# Tuning a nanobody against a putative Se/S carrier domain

The target is a putative Se/S carrier protein-like domain-containing protein from Chloroflexota.

Target sequence: MKEFVLLVYTSSHAIGIEKKLKNLGVPCKLSSIPRNLSSDCGICVRFDEIGLKTVEDLVKTLPFDIQEIVALES

Starting nanobody (numbered sequentially, not by an antibody scheme): QVQLQESGGGLVQAGGSLTLSCAVSGLTSNTITMGWFRQAPGKEREFVAAIVWLTGSTYYTDSVKGRFTISRDNAKNTVFLQMNSLKPEDTAVYYCAASKYLVQRTLGDESRYDYWGQGTQVTVSS

Predicted structure:
Amino acid sequence: MKEFVLLVYTSSHAIGIEKKLKNLGVPCKLSSIPRNLSSDCGICVRFDEIGLKTVEDLVKTLPFDIQEIVALES
Amino acid sequence: QVQLQESGGGLVQAGGSLTLSCAVSGLTSNTITMGWFRQAPGKEREFVAAIVWLTGSTYYTDSVKGRFTISRDNAKNTVFLQMNSLKPEDTAVYYCAASKYLVQRTLGDESRYDYWGQGTQVTVSS
Repeated sequence: MKEFVLLVYTSSHAIGIEKKLKNLGVPCKLSSIPRNLSSDCGICVRFDEIGLKTVEDLVKTLPFDIQEIVALES
Repeated sequence: QVQLQESGGGLVQAGGSLTLSCAVSGLTSNTITMGWFRQAPGKEREFVAAIVWLTGSTYYTDSVKGRFTISRDNAKNTVFLQMNSLKPEDTAVYYCAASKYLVQRTLGDESRYDYWGQGTQVTVSS
């Protein structure tokens, strides 16, 4: 199953997004940034393909920008 | 190597319709976003529309919402841009592009697109 990371500009954004996703029933966790990626923040939200559409929809509603959503290398 | 080839451009009267196609070859992954950009003479290249290949999620710049539709045919590895109710200000060279990023807020940032087509001219006459 493909996995993705949501990269953010601040740690508070990552924490808030993880909380919102868990409230929506989307399995996710805070994780360190994969070494083949870069981000302004040292943590990201990790989730799998099943959650991807819900994450996309959530991001559209946020009052702040996220950096990127990117597939992890397998 | 990934290659993108646009087709379907041409001359059309205002109010008319045109469908652009972008054939994609050399892809090894479906975790990409396909986008359309356009550049009018003397202007910066601007975002038009994007589709996330895996989810089918679509995104549009405000000036084309309700008139343009982006879609994909996974079996043919082809992306389409259906352009309806065309206006003279839609005149531009249209470019197909591909990105490894899936996020809506960076979809309009052309630096995030790794692969680009050669462009196809669309001219809308009054």

All structures and effects of substitutions described here were computed by a predictive model, not measured.

## 1. R105D

R105, in the nanobody's CDR3, lay against target D65 and formed a salt bridge with it. The calculation strongly disfavored aspartate here. No reliable binding pose emerged, probably because an attraction between opposite charges had become a repulsion between two acids.

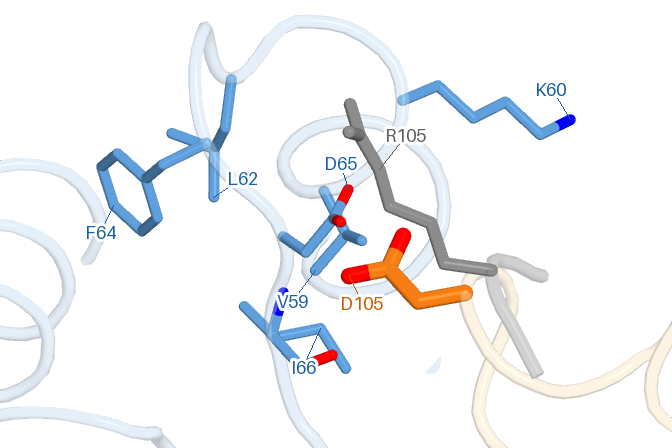
R105D overlaid on the earlier pose near target D65 and I66, with the old side chain gray, the new one orange and target residues blue. Throughout, dashed lines are the polar contacts of just the one model drawn; the discussion ignores those that don't recur across predictions.

## 2. T31R

In CDR1, T31 rested against target K2, F4 and A71. Arginine was predicted to be very damaging, and the model could not place the mutant with confidence. A long, positive side chain may have been hard to fit here, especially beside the target's K2.

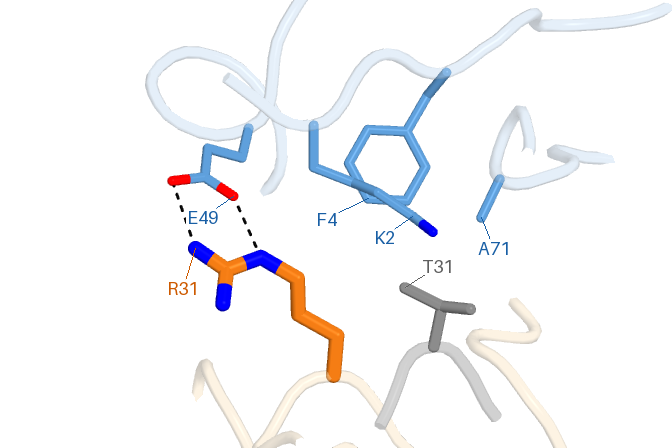
T31R with target K2, F4, E49 and A71.

## 3. V103S

The next mutant put serine in place of CDR3's V103, which touched target I66 and I69. By the model, it was more likely to bind, and it became the current lead. S103 sat against target E68 instead. A small, polar side chain may suit this acidic neighbor well enough to outweigh the lost hydrophobic contacts.

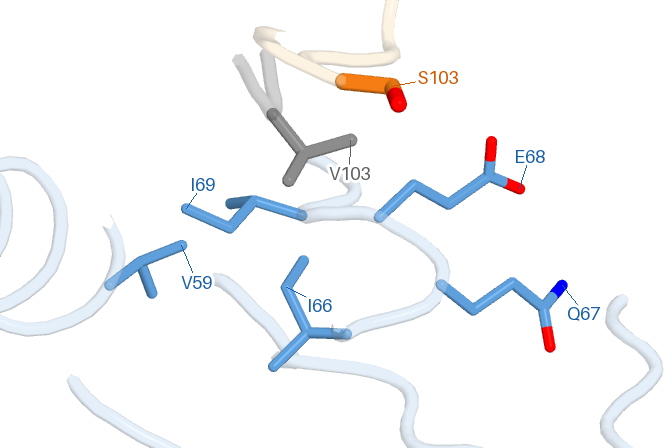
V103S with target I66, Q67, E68 and I69.

## 4. V52L

V52 in CDR2 leaned on E56 of a target helix. Lengthening it to leucine made binding much less likely, by the model, and left no dependable pose. Both residues are hydrophobic, so the likely problem was shape: the extra carbon may have crowded the helix or the nanobody's own loop.

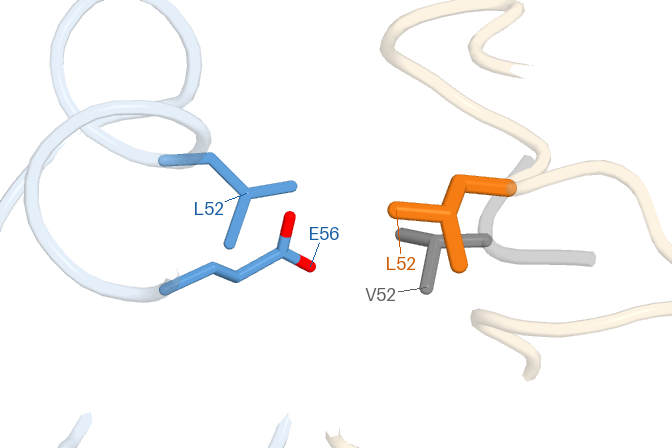
V52L with target L52 and E56.

## 5. I32V

CDR1's I32 met two hydrophobic residues on the target's strands, F4 and I69. Trimming it to valine was disfavored by the calculation. V32 only grazed target F4 and A71, and nanobody K100 lost a backbone hydrogen bond to target A71. The shorter side chain apparently underfilled this patch.

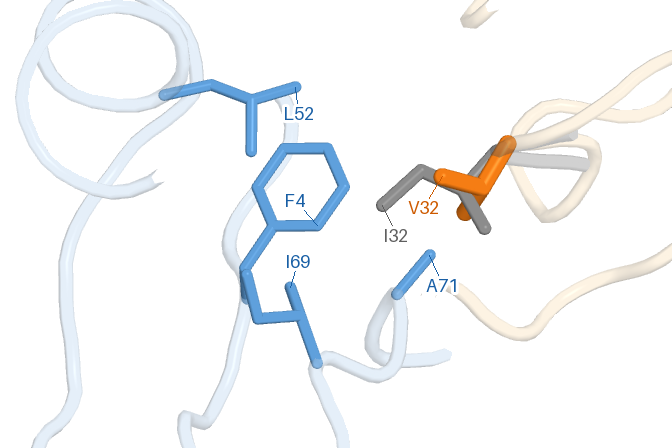
I32V with target F4, L52, I69 and A71.

## 6. S57Y

From CDR2, S57 hydrogen-bonded to target K53 and E56. Tyrosine was predicted to be severely damaging, with no convincing complex. It also carries a hydroxyl, but at the far end of a bulky ring, where it probably could not reproduce serine's close-range bonds.

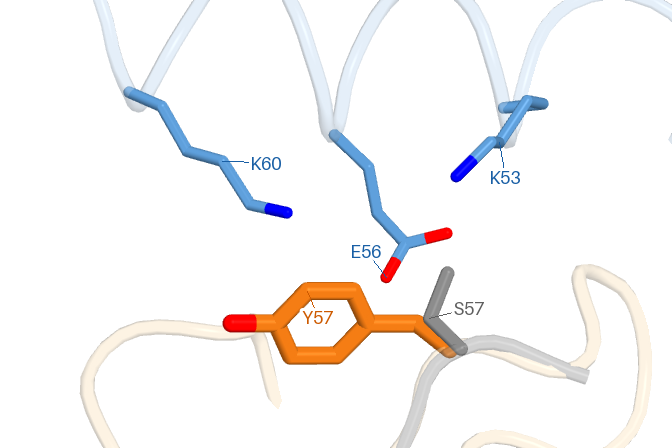
S57Y overlaid on the earlier pose, with target K53, E56 and K60.

## 7. T55D

T55, also in CDR2, nestled against target L52, K53 and E56 and hydrogen-bonded to E56. The aspartate mutant was far less likely to bind, by the model, which found no trustworthy pose. Threonine can donate a hydrogen bond to glutamate, whereas aspartate would be expected to repel it.

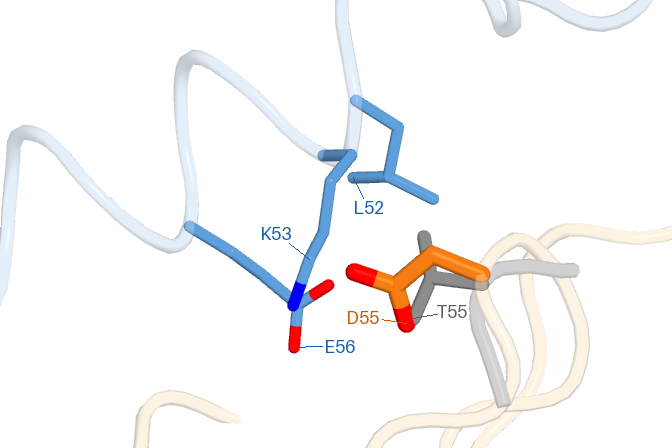
T55D overlaid on the earlier pose, with target L52, K53 and E56.

## 8. I32L

This mutant replaced CDR1's I32, still in contact with target F4 and I69, with its isomer leucine. The calculation strongly favored it, and it became the current lead, keeping V103S. L32 touched the same two residues, while nanobody R105 gained a hydrogen bond to the backbone of target I66. Leucine branches farther from the backbone than isoleucine or valine and may fit the patch better, though the contacts alone do not explain so large a gain.

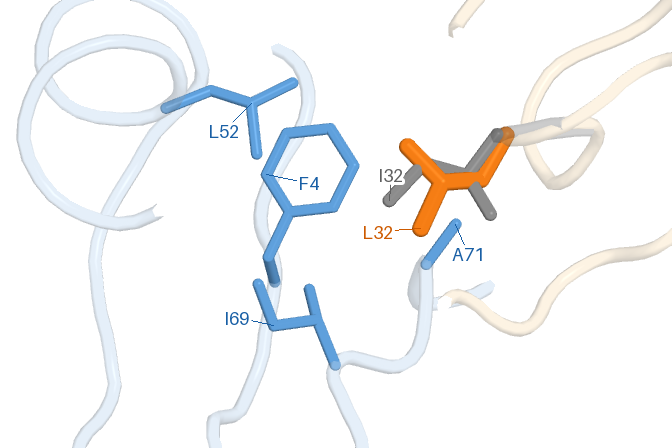
I32L with target F4, L52, I69 and A71.

## 9. L54D

L54 in CDR2 lay on target F4 and L52. Aspartate was heavily disfavored by the calculation, and no credible pose was found. Burying a charge against two hydrophobic side chains is costly, and the nearby target E49 may have added repulsion.

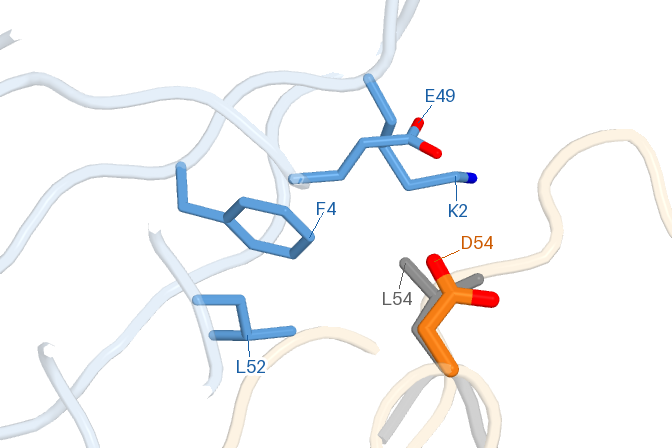
L54D overlaid on the earlier pose, with target K2, F4, E49 and L52.

## 10. R105S

In the current lead, CDR3's R105 combined its contact and salt bridge with target D65 with hydrogen bonds to target Y9 and the backbone of I66. Serine was predicted to be very damaging. The nanobody shifted, leaving S105 just brushing target F4 and L52. Its S103 lost a hydrogen bond to the backbone of target Q67, and its Q104 left target K60. Even without an opposing charge, removing arginine seemed to release an anchor.

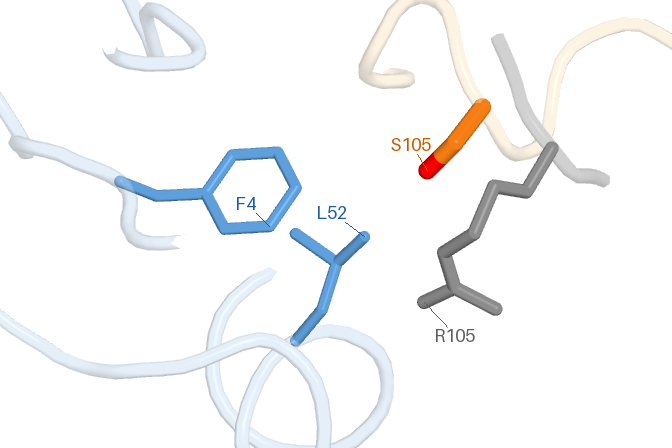
R105S with target F4 and L52, the old binder overlaid on the new pose.

## 11. T31I

By this stage, T31 in CDR1 had no consistent contact with the target. Changing it to isoleucine made binding much less likely, by the model. I31 had no consistent contact either, but nanobody N30, V52 and K100 lost touch with target A71, E56 and V70, respectively. The effect looked indirect. Since arginine also fared badly, threonine's small size or hydroxyl may help shape the loop.

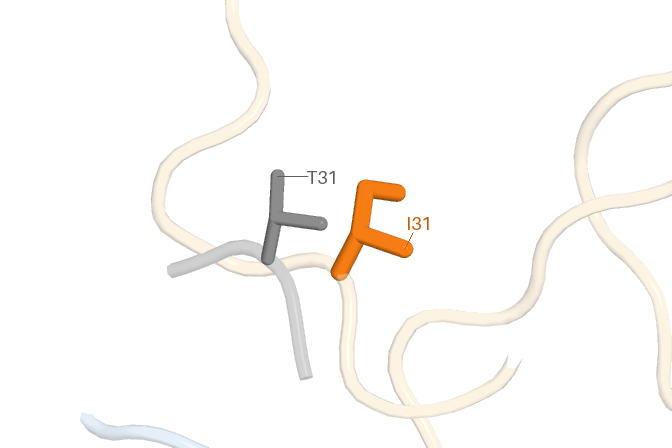
T31I, with no target residue close enough to draw.

## 12. L54N

Here CDR2's L54, the partner of target F4 and L52, became asparagine. The calculation again came out strongly against the substitution and gave no reliable pose. Asparagine is neutral, so charge alone could not explain the results at this position. Losing leucine's hydrophobic surface would account for both mutants.

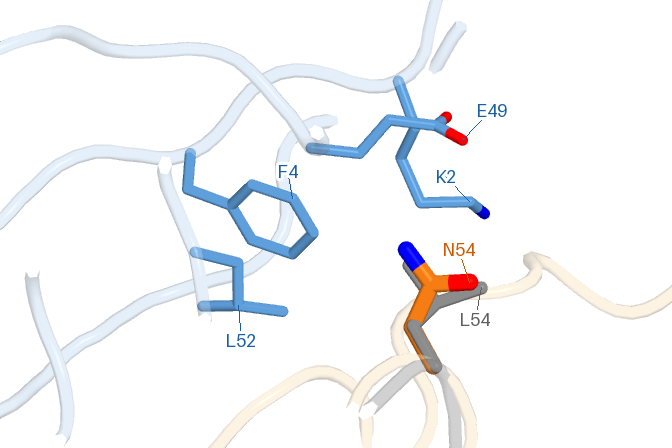
L54N overlaid on the earlier pose, with target K2, F4, E49 and L52.

## 13. N30I

N30 in CDR1 touched target A71 and E73. Isoleucine was predicted to be damaging. I30 kept the E73 contact but lost A71, perhaps because a branched, hydrophobic side chain sat less comfortably by the target's acidic tail.

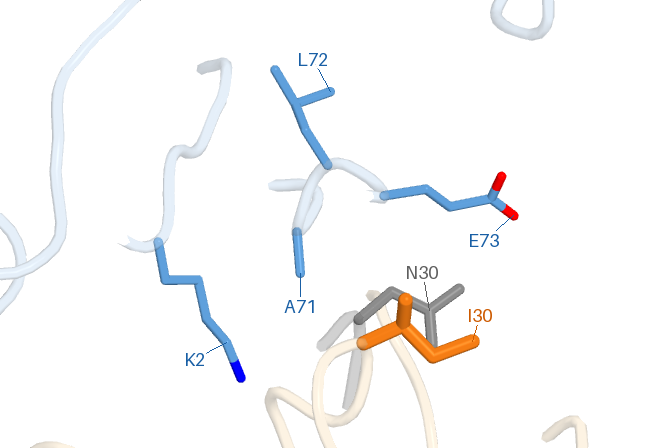
N30I with target K2, A71, L72 and E73.

## 14. R105P

Proline was next in place of R105, CDR3's link to target Y9, D65 and I66. By the model, this mutant was far less likely to bind, and its placement was uncertain. Like aspartate and serine, proline lacks arginine's reach and positive charge, and its ring may also have distorted the loop.

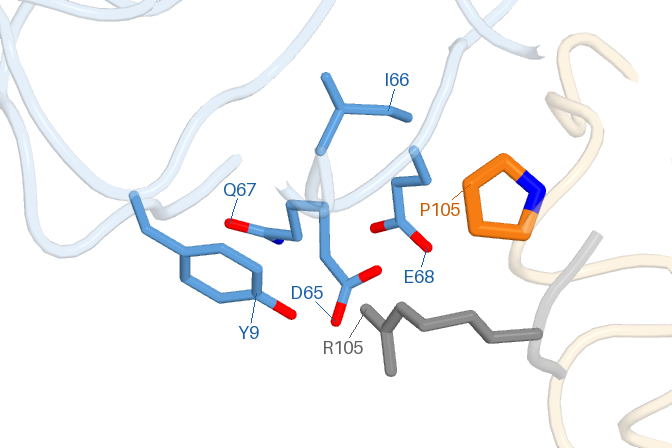
R105P overlaid on the earlier pose, with target Y9, D65 and I66.

## 15. R112K

Farther along CDR3, R112 formed a salt bridge with target E68. Lysine was predicted to be tolerated, with essentially no change, so the current lead stayed. K112 preserved the bridge, although nanobody R105 lost its hydrogen bond to the backbone of target I66. Either long, positive side chain seemed adequate.

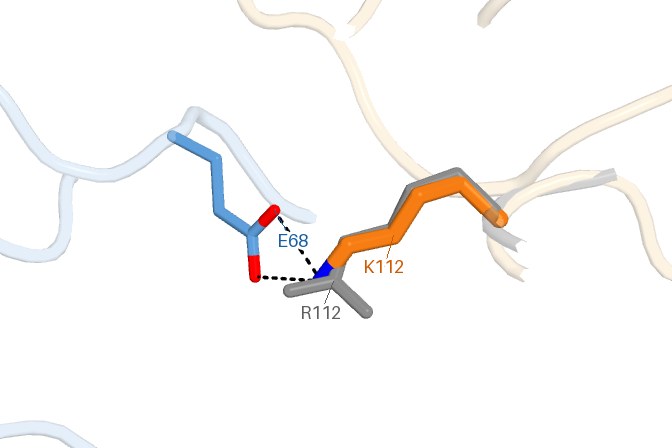
R112K with target E68.

## 16. Y113I

Y113 in CDR3 made no lasting contact with the target. Isoleucine was predicted to be advantageous, and this mutant became the current lead. I113 made no lasting contact either, but the contacts around it changed. Nanobody R112 now packed against target E68, and S103 hydrogen-bonded to E68 instead of simply resting on it. Hydrogen bonds from S103 and R105 to the backbones of target Q67 and I66, respectively, disappeared. The substitution may have reshaped CDR3, but this mixed exchange does not clearly explain the gain.

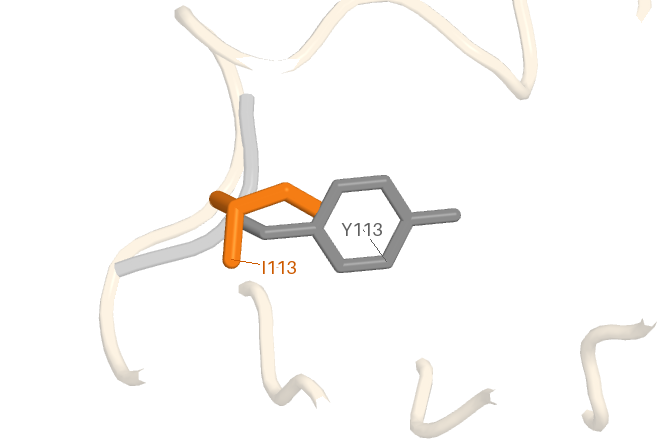
Y113I, with no target residue close enough to draw.

## 17. R112N

CDR3's R112 now both lay against target E68 and formed a salt bridge with it. Asparagine was strongly disfavored by the calculation, leaving no dependable pose. Unlike lysine, it is short and neutral, which suggests that this position needed a positive charge able to reach E68.

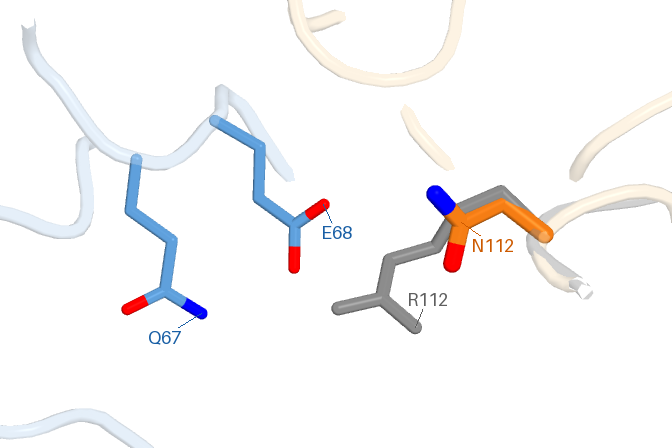
R112N overlaid on the earlier pose, with target Q67 and E68.

## What this target wants from a binder

The best design was mutant 16, carrying I32L, V103S and Y113I. By the model, it was far more likely to bind than the starting nanobody, and its interface was confidently predicted.

Final sequence: QVQLQESGGGLVQAGGSLTLSCAVSGLTSNTLTMGWFRQAPGKEREFVAAIVWLTGSTYYTDSVKGRFTISRDNAKNTVFLQMNSLKPEDTAVYYCAASKYLSQRTLGDESRIDYWGQGTQVTVSS

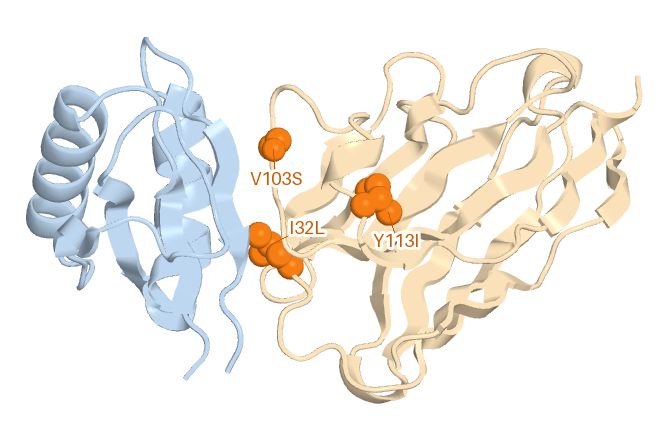
The final complex, with the target pale blue, the nanobody pale orange and the side chains that differ from the start as orange spheres.

The predictions favor well-fitted hydrophobic side chains over target F4, L52 and I69. Leucine served best at nanobody positions 32 and 54, with valine too small at 32 and polar residues disfavored at 54. Against the target helix, they favor a compact V52 and the small hydroxyl residues T55 and S57, which both hydrogen-bond to target E56.

In CDR3, the predictions favor long, positive side chains facing the target's acids: arginine at 105 for D65, and arginine or lysine at 112 for E68, supported by S103. Nanobody K100 and L102 also form backbone hydrogen bonds with target A71 and I69, though neither position was varied.

The substitutions to avoid, by the model, are those that put acids beside target D65 or E56, add bulk at nanobody 52 or 57, or remove either salt bridge. Positions at the margins count too: the predictions favor keeping the nanobody's N30 and T31, and prefer isoleucine to tyrosine at 113.